The target was protein D2-like isoform X2 from Ptychodera flava, or possibly one domain of it.

Target sequence: MSMRLRVMLLPLAILTVSASNCNICKSPGNVEFKLDDSSVTCGDQMEAAPGQPIVKMHSADKDKEYTLVMSDPDVPRPAFLHWLRADIPGSSLRGGDAEIGGSDINEFFYTPPNPLNGSGPQRYEFRIYEEPSGGTPSYSESGRGGFDVDDFESDNNLGDPVGTFCFIVER

Starting minibinder sequence: MSKDLKKYIKKMAEIFPELKEKLKKVKTFAQLVILLRANHAIFMDELDKFQRKNKKNPKEVAIAEAVYNAIKAFYEQLLAEN

Here is the predicted structure of the unmutated complex.
């Protein structure tokens, strides 16, 4: 029995795992992202931390408002909240406007990916919600750590996301 | 323990209160880098909290960011030297 053959197979199995981790991409094509003026595909991997994305969703209703959530589930106290924005006009999402509109909930403005070199790939997940009539979501926690998207959805009477996206940063 | 490290530890304990007890145990720059590596999400969360709490004092915001960036620079230097 050759120990050399078993050693060679282990590295190959490890290499395939991270390519499939953006499971949120199961509903592709309804949200388009531009990162630093480049169109990206859901699940794309990059080395550099992008600036604030331009977000386009053709299906957005111009008479409604939307909530956007960006989080990293791959930190030790998941998730890390990177952006939380409410009252985004549907017209802004339909057009992919550089000025997205709305306002950051509790000042949770876009904070770029900032993984340490050698930490491996990190997912940055985006969820876009149609806001209930007459309701603006709230979030009163003081920090970005330990963000629970299910609790946020439940506390604000949000349904399932109507748009999703994901990209991966590895430094 | 060097004077420079002692000064950094004191300032870091103000910026990163969740890490204060771990920071008190640090005796070398290598140990500080290990602490950063193991607790980076906490460093990011507490830096953000500190800067948001002190947004009306841009000098304190800039100092906190500079302290964090100095620790990251030490980490990156050590990573390059191995």
């Amino acid at each position: 029995m050759s120990m050399r053959l078993r050693v060679m197979l282990l590295p190959l199995a490890i290499l395939t795992v991270s390519a499939s981790n953006c499971n949120i991409c199961k509903s592709p094509g309804n949200v388009e992202f531009k990162l630093d003026d480049s169109s990206v595909t859901c699940g794309d991997q990059m080395e550099a931390a992008p600036g604030q994305p331009i977000v386009k969703m053709h299906s957005a209703d111009k008479d409604k408002e939307y909530t956007l959530v960006m989080s990293d589930p791959d930190v030790p106290r998941p998730a890390f909240l990177h952006w939380l924005r409410a009252d985004i006009p549907g017209s802004s999402l339909r057009g992919g406007d550089a000025e997205i509109g709305g306002s950051d909930i509790n000042e949770f403005f876009y904070t770029p990916p900032n993984p340490l070199n050698g930490s491996g790939p990190q997912r940055y997940e985006f969820r876009i919600y149609e806001e209930p009539s007459g309701g603006t979501p709230s979030y009163s926690e003081s920090g970005r750590g330990g963000f629970d998207v299910d609790d946020f959805e439940s506390d604000n009477n949000l349904g399932d996301p109507v748009g999703t996206f994901c990209f991966i940063v590895e430094r | 323990m060097s004077k420079d490290l002692k000064k950094y530890i004191k300032k870091m304990a103000e910026i990163f209160p969740e890490l204060k007890e771990k920071l008190k145990k640090v005796k070398t720059f290598a140990q500080l880098v290990i602490l950063l590596r193991a607790n980076h999400a906490i460093f990011m969360d507490e830096l953000d909290k500190f800067q948001r709490k002190n947004k009306k004092n841009p000098k304190e915001v800039a100092i906190a960011e500079a302290v964090y960036n100095a620790i990251k620079a030490f980490y990156e230097q050590l990573l390059a030297e191995n």

All structures and binding outcomes here were predicted by computation rather than measured.

## Mutant 1: N39D and N69E

With N39D and N69E, the interface was predicted to bind better. Neither binder position, in helices 2 and 3 respectively, touched the target steadily before or after, so contacts did not explain the gain. Both mutations entered the parent sequence.

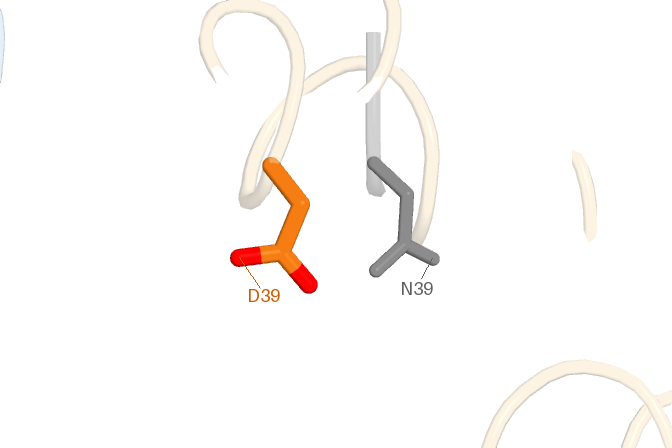
Binder mutation N39D, with the old side chain gray and the new one orange; target residues, blue in these close-ups, are too distant to appear. Only one of the repeated predictions is pictured each time, with dashes for its possible hydrogen bonds; a bond that most other predictions lack is treated as absent in the text.

## Mutant 2: K7E and H40N

The K7E/H40N mutant's predicted grip was tighter than before. Position 7, in helix 1, made no steady contact either way. In helix 2, H40 had rested against target N114 and L116; the smaller N40 kept the L116 contact and hydrogen-bonded to the N114 backbone.

The binder also shifted, bringing its V33, I34 and R37 against target S119, P76 and D74, respectively. It gave up contacts from E18 and I42 to target R77, and from L36 to target L116. Asparagine plausibly allowed a better fit, though its effect was not isolated. Both mutations were carried forward.

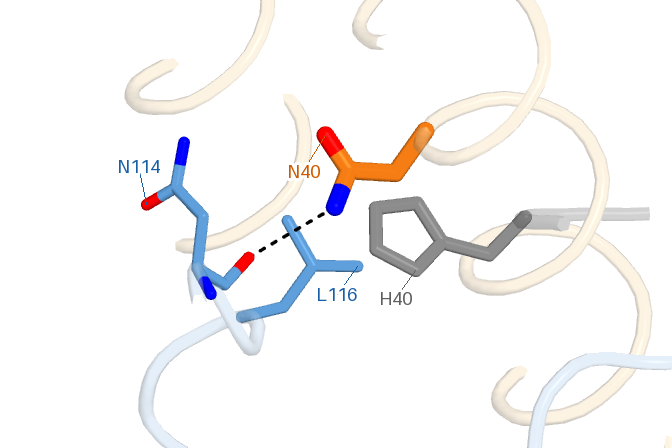
H40N beside target N114 and L116.

## Mutant 3: D48G and E76M

The D48G/E76M mutant was predicted to bind far less strongly than the parent sequence, and no reliable bound arrangement emerged. Binder D48 had formed a salt bridge with target R144, while E76, in helix 3, had lain against target L116 and N117 and hydrogen-bonded to the latter's backbone. Both mutations removed a carboxylate, and glycine can also destabilize a helix, so either could have been responsible.

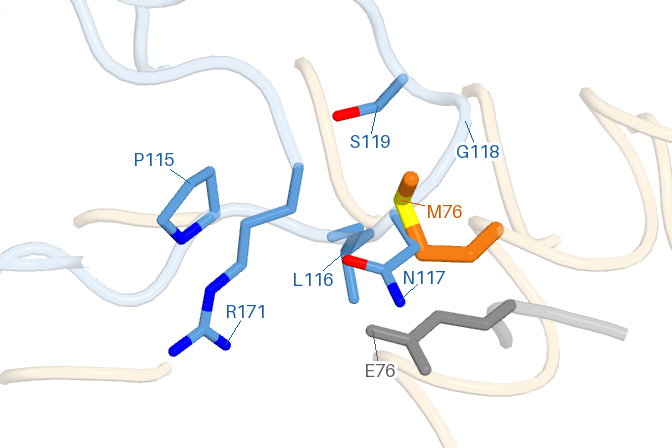
E76M overlaid on the parent pose, near target L116, N117 and G118.

## Mutant 4: N40D and E76M

For predicted binding, N40D with E76M was severely detrimental, again leaving the binder's placement uncertain. Aspartate resembles asparagine in shape but lacks the amide that can donate a hydrogen bond to the target's N114 backbone. However, E76M appeared in both this mutant and the previous one, and might have explained both losses.

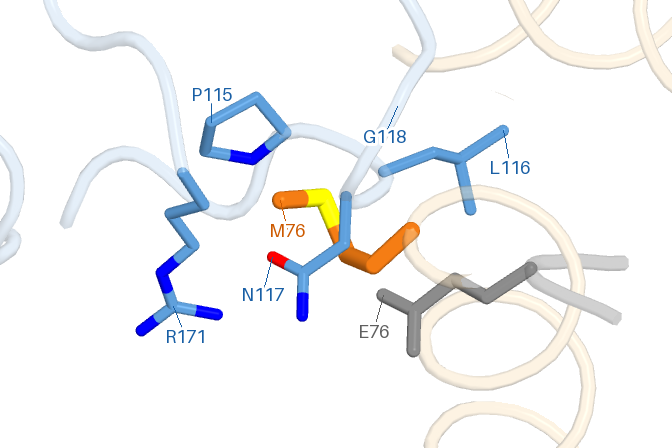
E76M overlaid on the parent pose, beside target P115 through G118.

## Mutant 5: E69F and Y75L

With E69F and Y75L, the modelled interface bound far worse and had no dependable pose. Both sites lay in binder helix 3, where E69 had made no steady contact and Y75 had touched target L116. Losing the aromatic ring may have disturbed that region, but a new exposed phenylalanine could also have contributed.

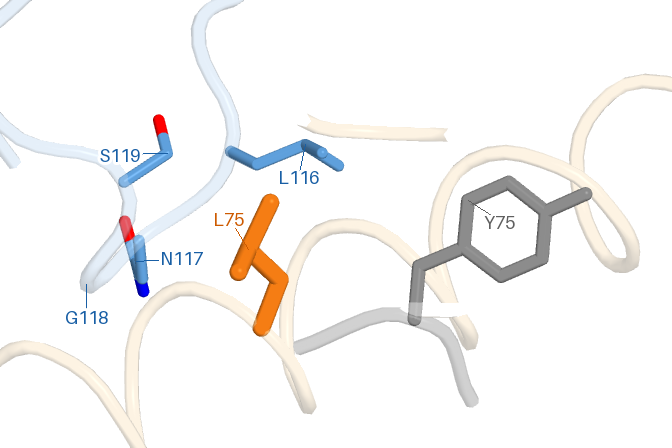
Y75L overlaid on the parent pose, near target L116 through S119.

## Mutant 6: P17K and Q51M

The P17K/Q51M mutant was predicted to hold the target more tightly. Neither position, in binder helices 1 and 2, had a steady target contact before or after, although binder L79 gained one with target G118. Any benefit was probably indirect, perhaps through helix stability. Both mutations joined the parent sequence.

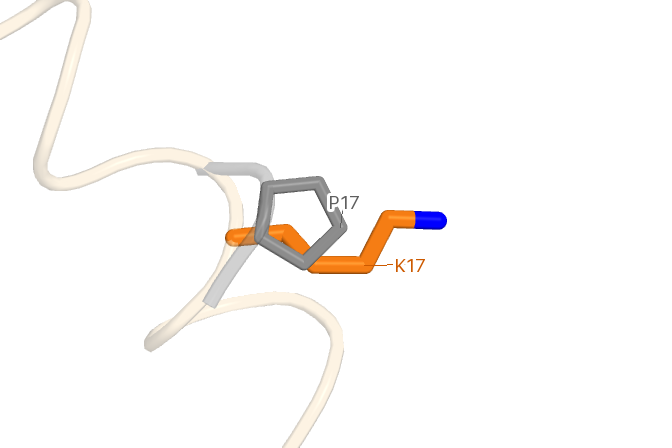
P17K, with no target residue near enough to draw.

## Mutant 7: F29N and K55M

The F29N/K55M mutant was expected to bind about as strongly as the parent sequence, which was retained. Binder F29 had only grazed target G118, and N29 lost that contact. In the binder's loop, K55 had brushed target E107, and M55 brushed E107 and F109. Such marginal contacts apparently mattered little.

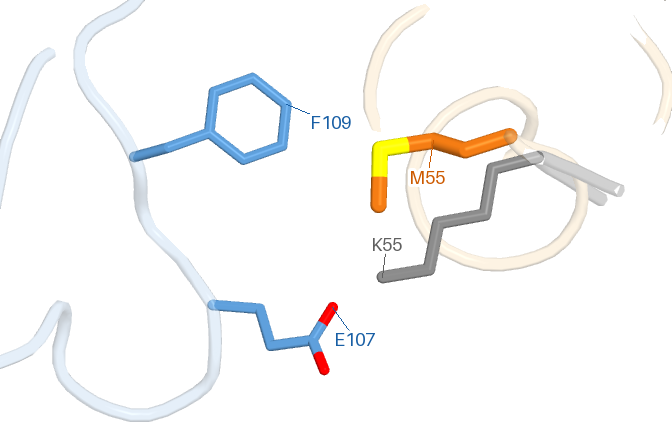
K55M beside target E107 and F109.

## Mutant 8: N40K and E76P

N40K with E76P was highly detrimental to predicted binding, and the model could not settle on a pose. Lysine put a long, charged side chain where a compact amide had met the target's N114 backbone. Proline removed the binder's hydrogen bond to target N117 and probably distorted helix 3. Their effects could not be separated.

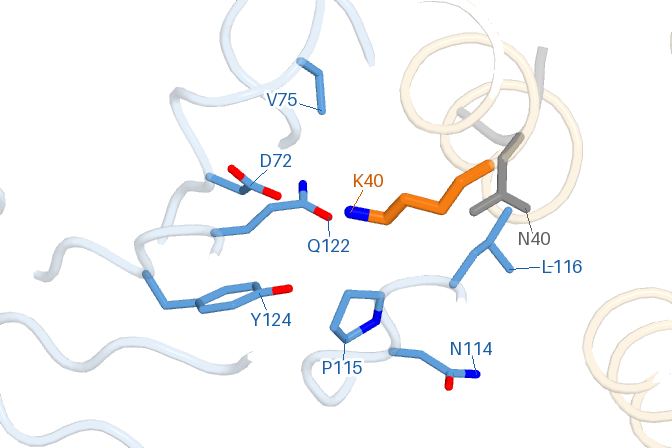
N40K among target residues including N114, P115 and L116.

## Mutant 9: Y68R and Y75N

With Y68R and Y75N, the interface was predicted to bind much worse, with no trustworthy placement. Binder Y68 had hydrogen-bonded to target N114, while Y75 had only lightly touched target L116. As with mutant 5, the loss accompanied replacement of Y75, hinting that its ring might support the binder's own packing.

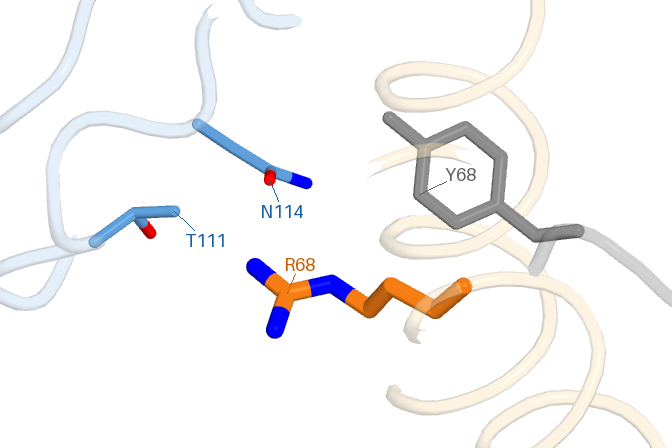
Y68R overlaid on the parent pose, near target T111 and N114.

## Mutant 10: K49Q and Y68N

The K49Q/Y68N mutant's computed grip was essentially unchanged, and neither mutation was kept. Binder K49 had skimmed target S142, and Q49 skimmed S142 and G143. The shorter N68 lost the hydrogen bond to target N114. That bond therefore seemed dispensable, pointing to Y75N or the introduced arginine as the trouble in mutant 9.

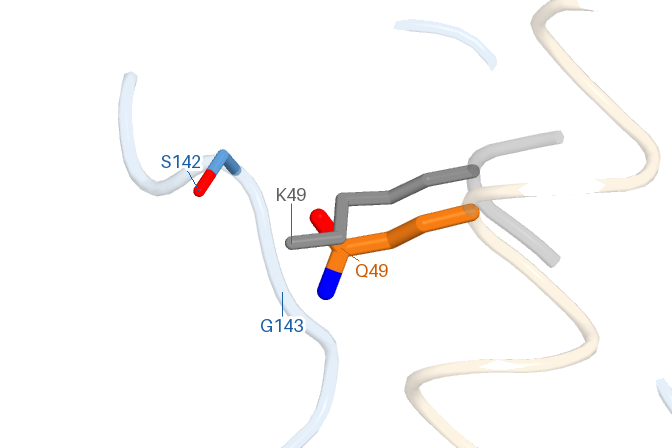
K49Q beside target S142 and G143.

## Mutant 11: M44V and L79S

The M44V/L79S mutant was predicted to bind far more weakly than the parent sequence. Binder M44 had packed against target F80 and N114, whereas the shorter valine scarcely reached them or T111. Binder L79 had covered target L116, G118 and S119; serine kept only G118 of these, while adding a hydrogen bond to the N117 backbone. That bond apparently could not make up for the lost nonpolar packing.

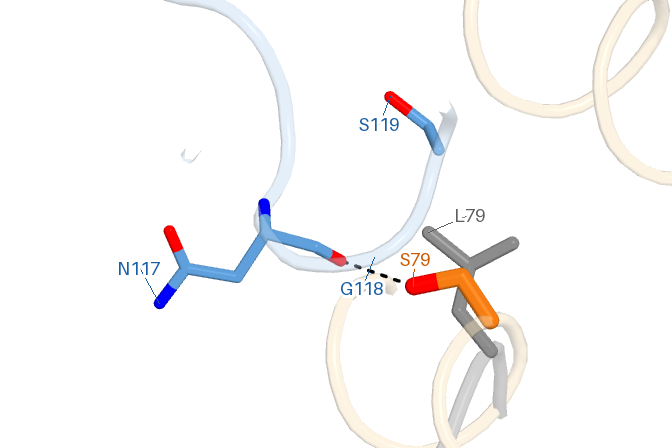
L79S near target N117, G118 and S119, with the old binder overlaid on the new pose.

## Mutant 12: A41I and R52K

For predicted binding, A41I with R52K was roughly neutral, so the parent sequence stood. In binder helix 2, I41 kept alanine's contact with target F80 and added V75. R52 had hydrogen-bonded to the target's N106 and S142 backbones and lain against E107 and F109. Lysine lost those bonds, packed along E107 through F109 and sat near the like-charged target R144. Both changes may have been mild, or a gain may have offset a loss.

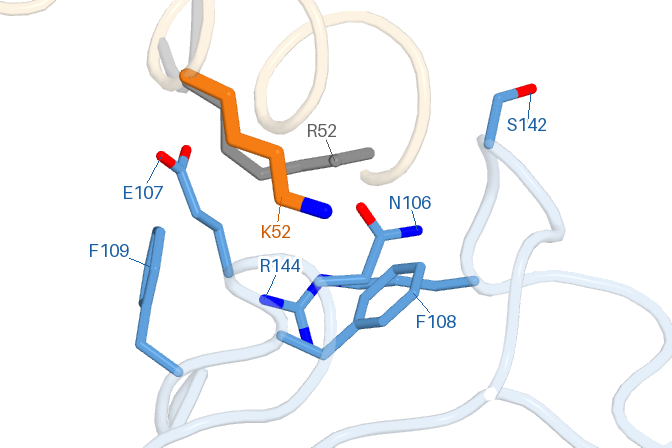
R52K near target N106 through F109, S142 and R144, with the old binder overlaid on the new pose.

## Mutant 13: K55N and E76L

With K55N and E76L, the modelled interface bound far worse. Binder N55 lost only a faint contact with target E107. L76 still lay against target L116 and N117 but could not make glutamate's hydrogen bond to the N117 backbone. Since position 55 had tolerated methionine, and every replacement of E76 had accompanied a large loss, the missing carboxylate was the likelier cause.

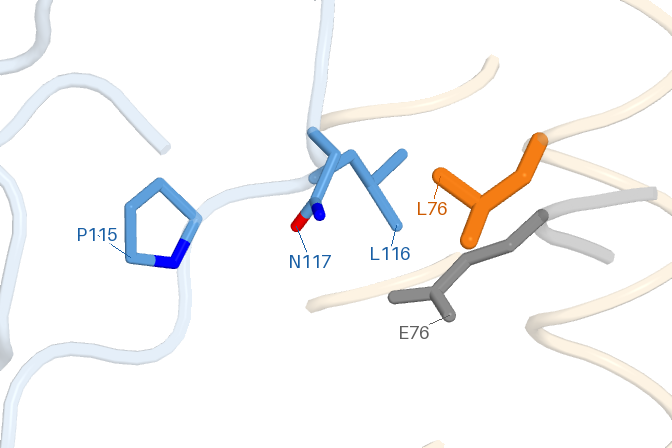
E76L beside target P115, L116 and N117.

## Mutant 14: V33Y and R37E

The V33Y/R37E mutant's predicted grip was much looser. Binder position 33 touched target S119 either way. R37 had hydrogen-bonded to target Q122 and the backbones of D74, S119 and P121. E37 bonded to S119, Q122 and the L116 backbone, but lost D74 and P121. Glutamate cannot donate hydrogen bonds to backbone carbonyls as arginine does, and its charge probably suited the acidic D74 neighborhood poorly, though tyrosine's bulk may also have mattered.

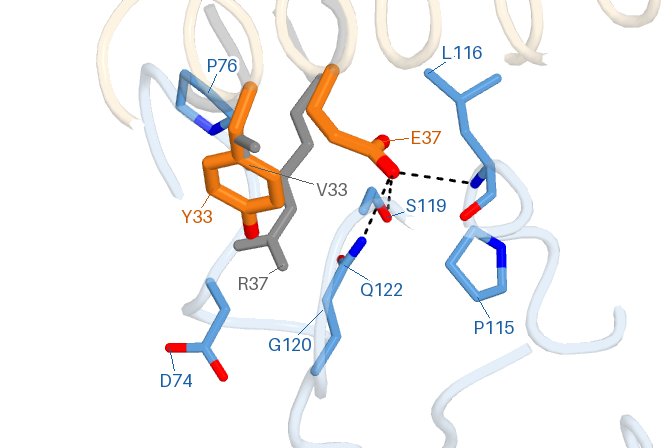
R37E and V33Y among target residues including D74, L116, S119 and Q122.

## Mutant 15: K72A and Y75D

The K72A/Y75D mutant was expected to bind far less strongly than the parent sequence and lacked a credible pose. Binder K72 had hydrogen-bonded to target N114 and lain along L116, which alanine was presumably too short to reach. Aspartate also replaced the Y75 ring with a charge near that hydrophobic leucine. Either change could have hurt.

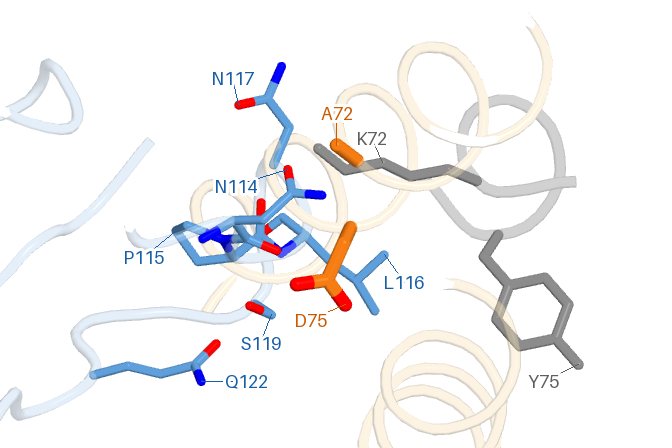
K72A and Y75D overlaid on the parent pose, near target N114, L116 and N117.

## Mutant 16: F29W and R37Y

For predicted binding, F29W with R37Y was detrimental. Binder W29 merely grazed target G118, as phenylalanine had. Y37 hydrogen-bonded to target D72 and packed against V75, P115, L116 and Q122, but lost arginine's backbone bonds. As in mutant 14, new contacts seemed a poor substitute for that network.

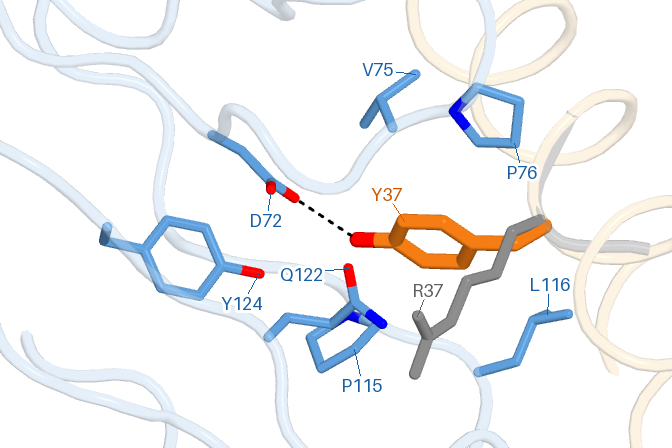
R37Y near target D72, V75, L116 and Q122, with the old binder overlaid on the new pose.

## Mutant 17: A41W and L79I

With A41W and L79I, the interface was predicted to bind worse. Binder I79 kept leucine's contacts with target L116, G118 and S119. W41 reached beyond target F80 to V75, P76, R77 and G145, but binder D45 lost its packing against target G143 and R144, and binder R37 lost its bond to target P121. The large ring may have crowded its neighbors out of position.

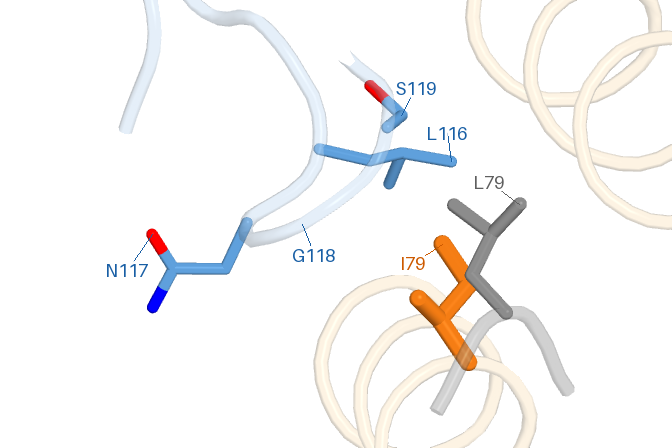
L79I beside target L116 through S119.

## What the predictions favor

The best design was mutant 6, carrying K7E, P17K, N39D, H40N, Q51M and N69E. It had a confidently modelled interface and was predicted to bind far better than the start, although only N40 among the new residues steadily touched the target.

Final sequence: MSKDLKEYIKKMAEIFKELKEKLKKVKTFAQLVILLRADNAIFMDELDKFMRKNKKNPKEVAIAEAVYEAIKAFYEQLLAEN

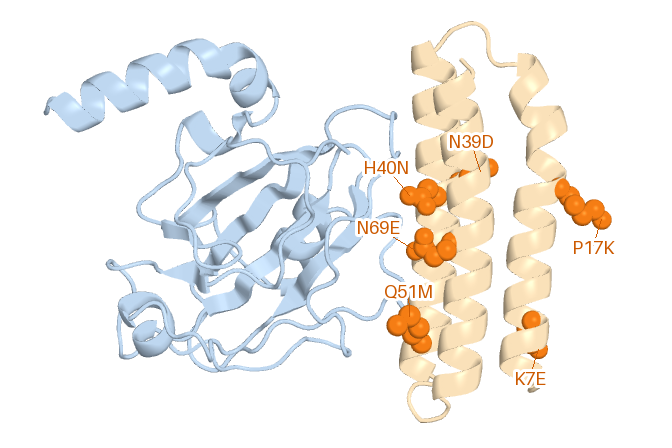
The final complex, with the target pale blue, the binder pale orange and the changed side chains as orange spheres.

Because mutations came in pairs, each preference remained an inference. The predictions favored a binder that gripped the target's N114–S119 loop using a compact amide at 40, lysine at 72, glutamate at 76 and a hydrophobic residue such as leucine at 79, with tyrosine retained at 75. Along binder helix 2, they favored arginine at 37 to engage target backbone near D74 and P121, a long nonpolar residue at 44 against target F80, and probably an acid at 48 facing target R144.

Binder positions 29, 49, 52, 55 and 68 tolerated at least one substitution, and 41 accepted isoleucine. The predictions argued against tryptophan at 41, a charge at 40, shorter side chains at 44 and 79, and trading the hydrogen bonds of R37 or E76 for nonpolar contact.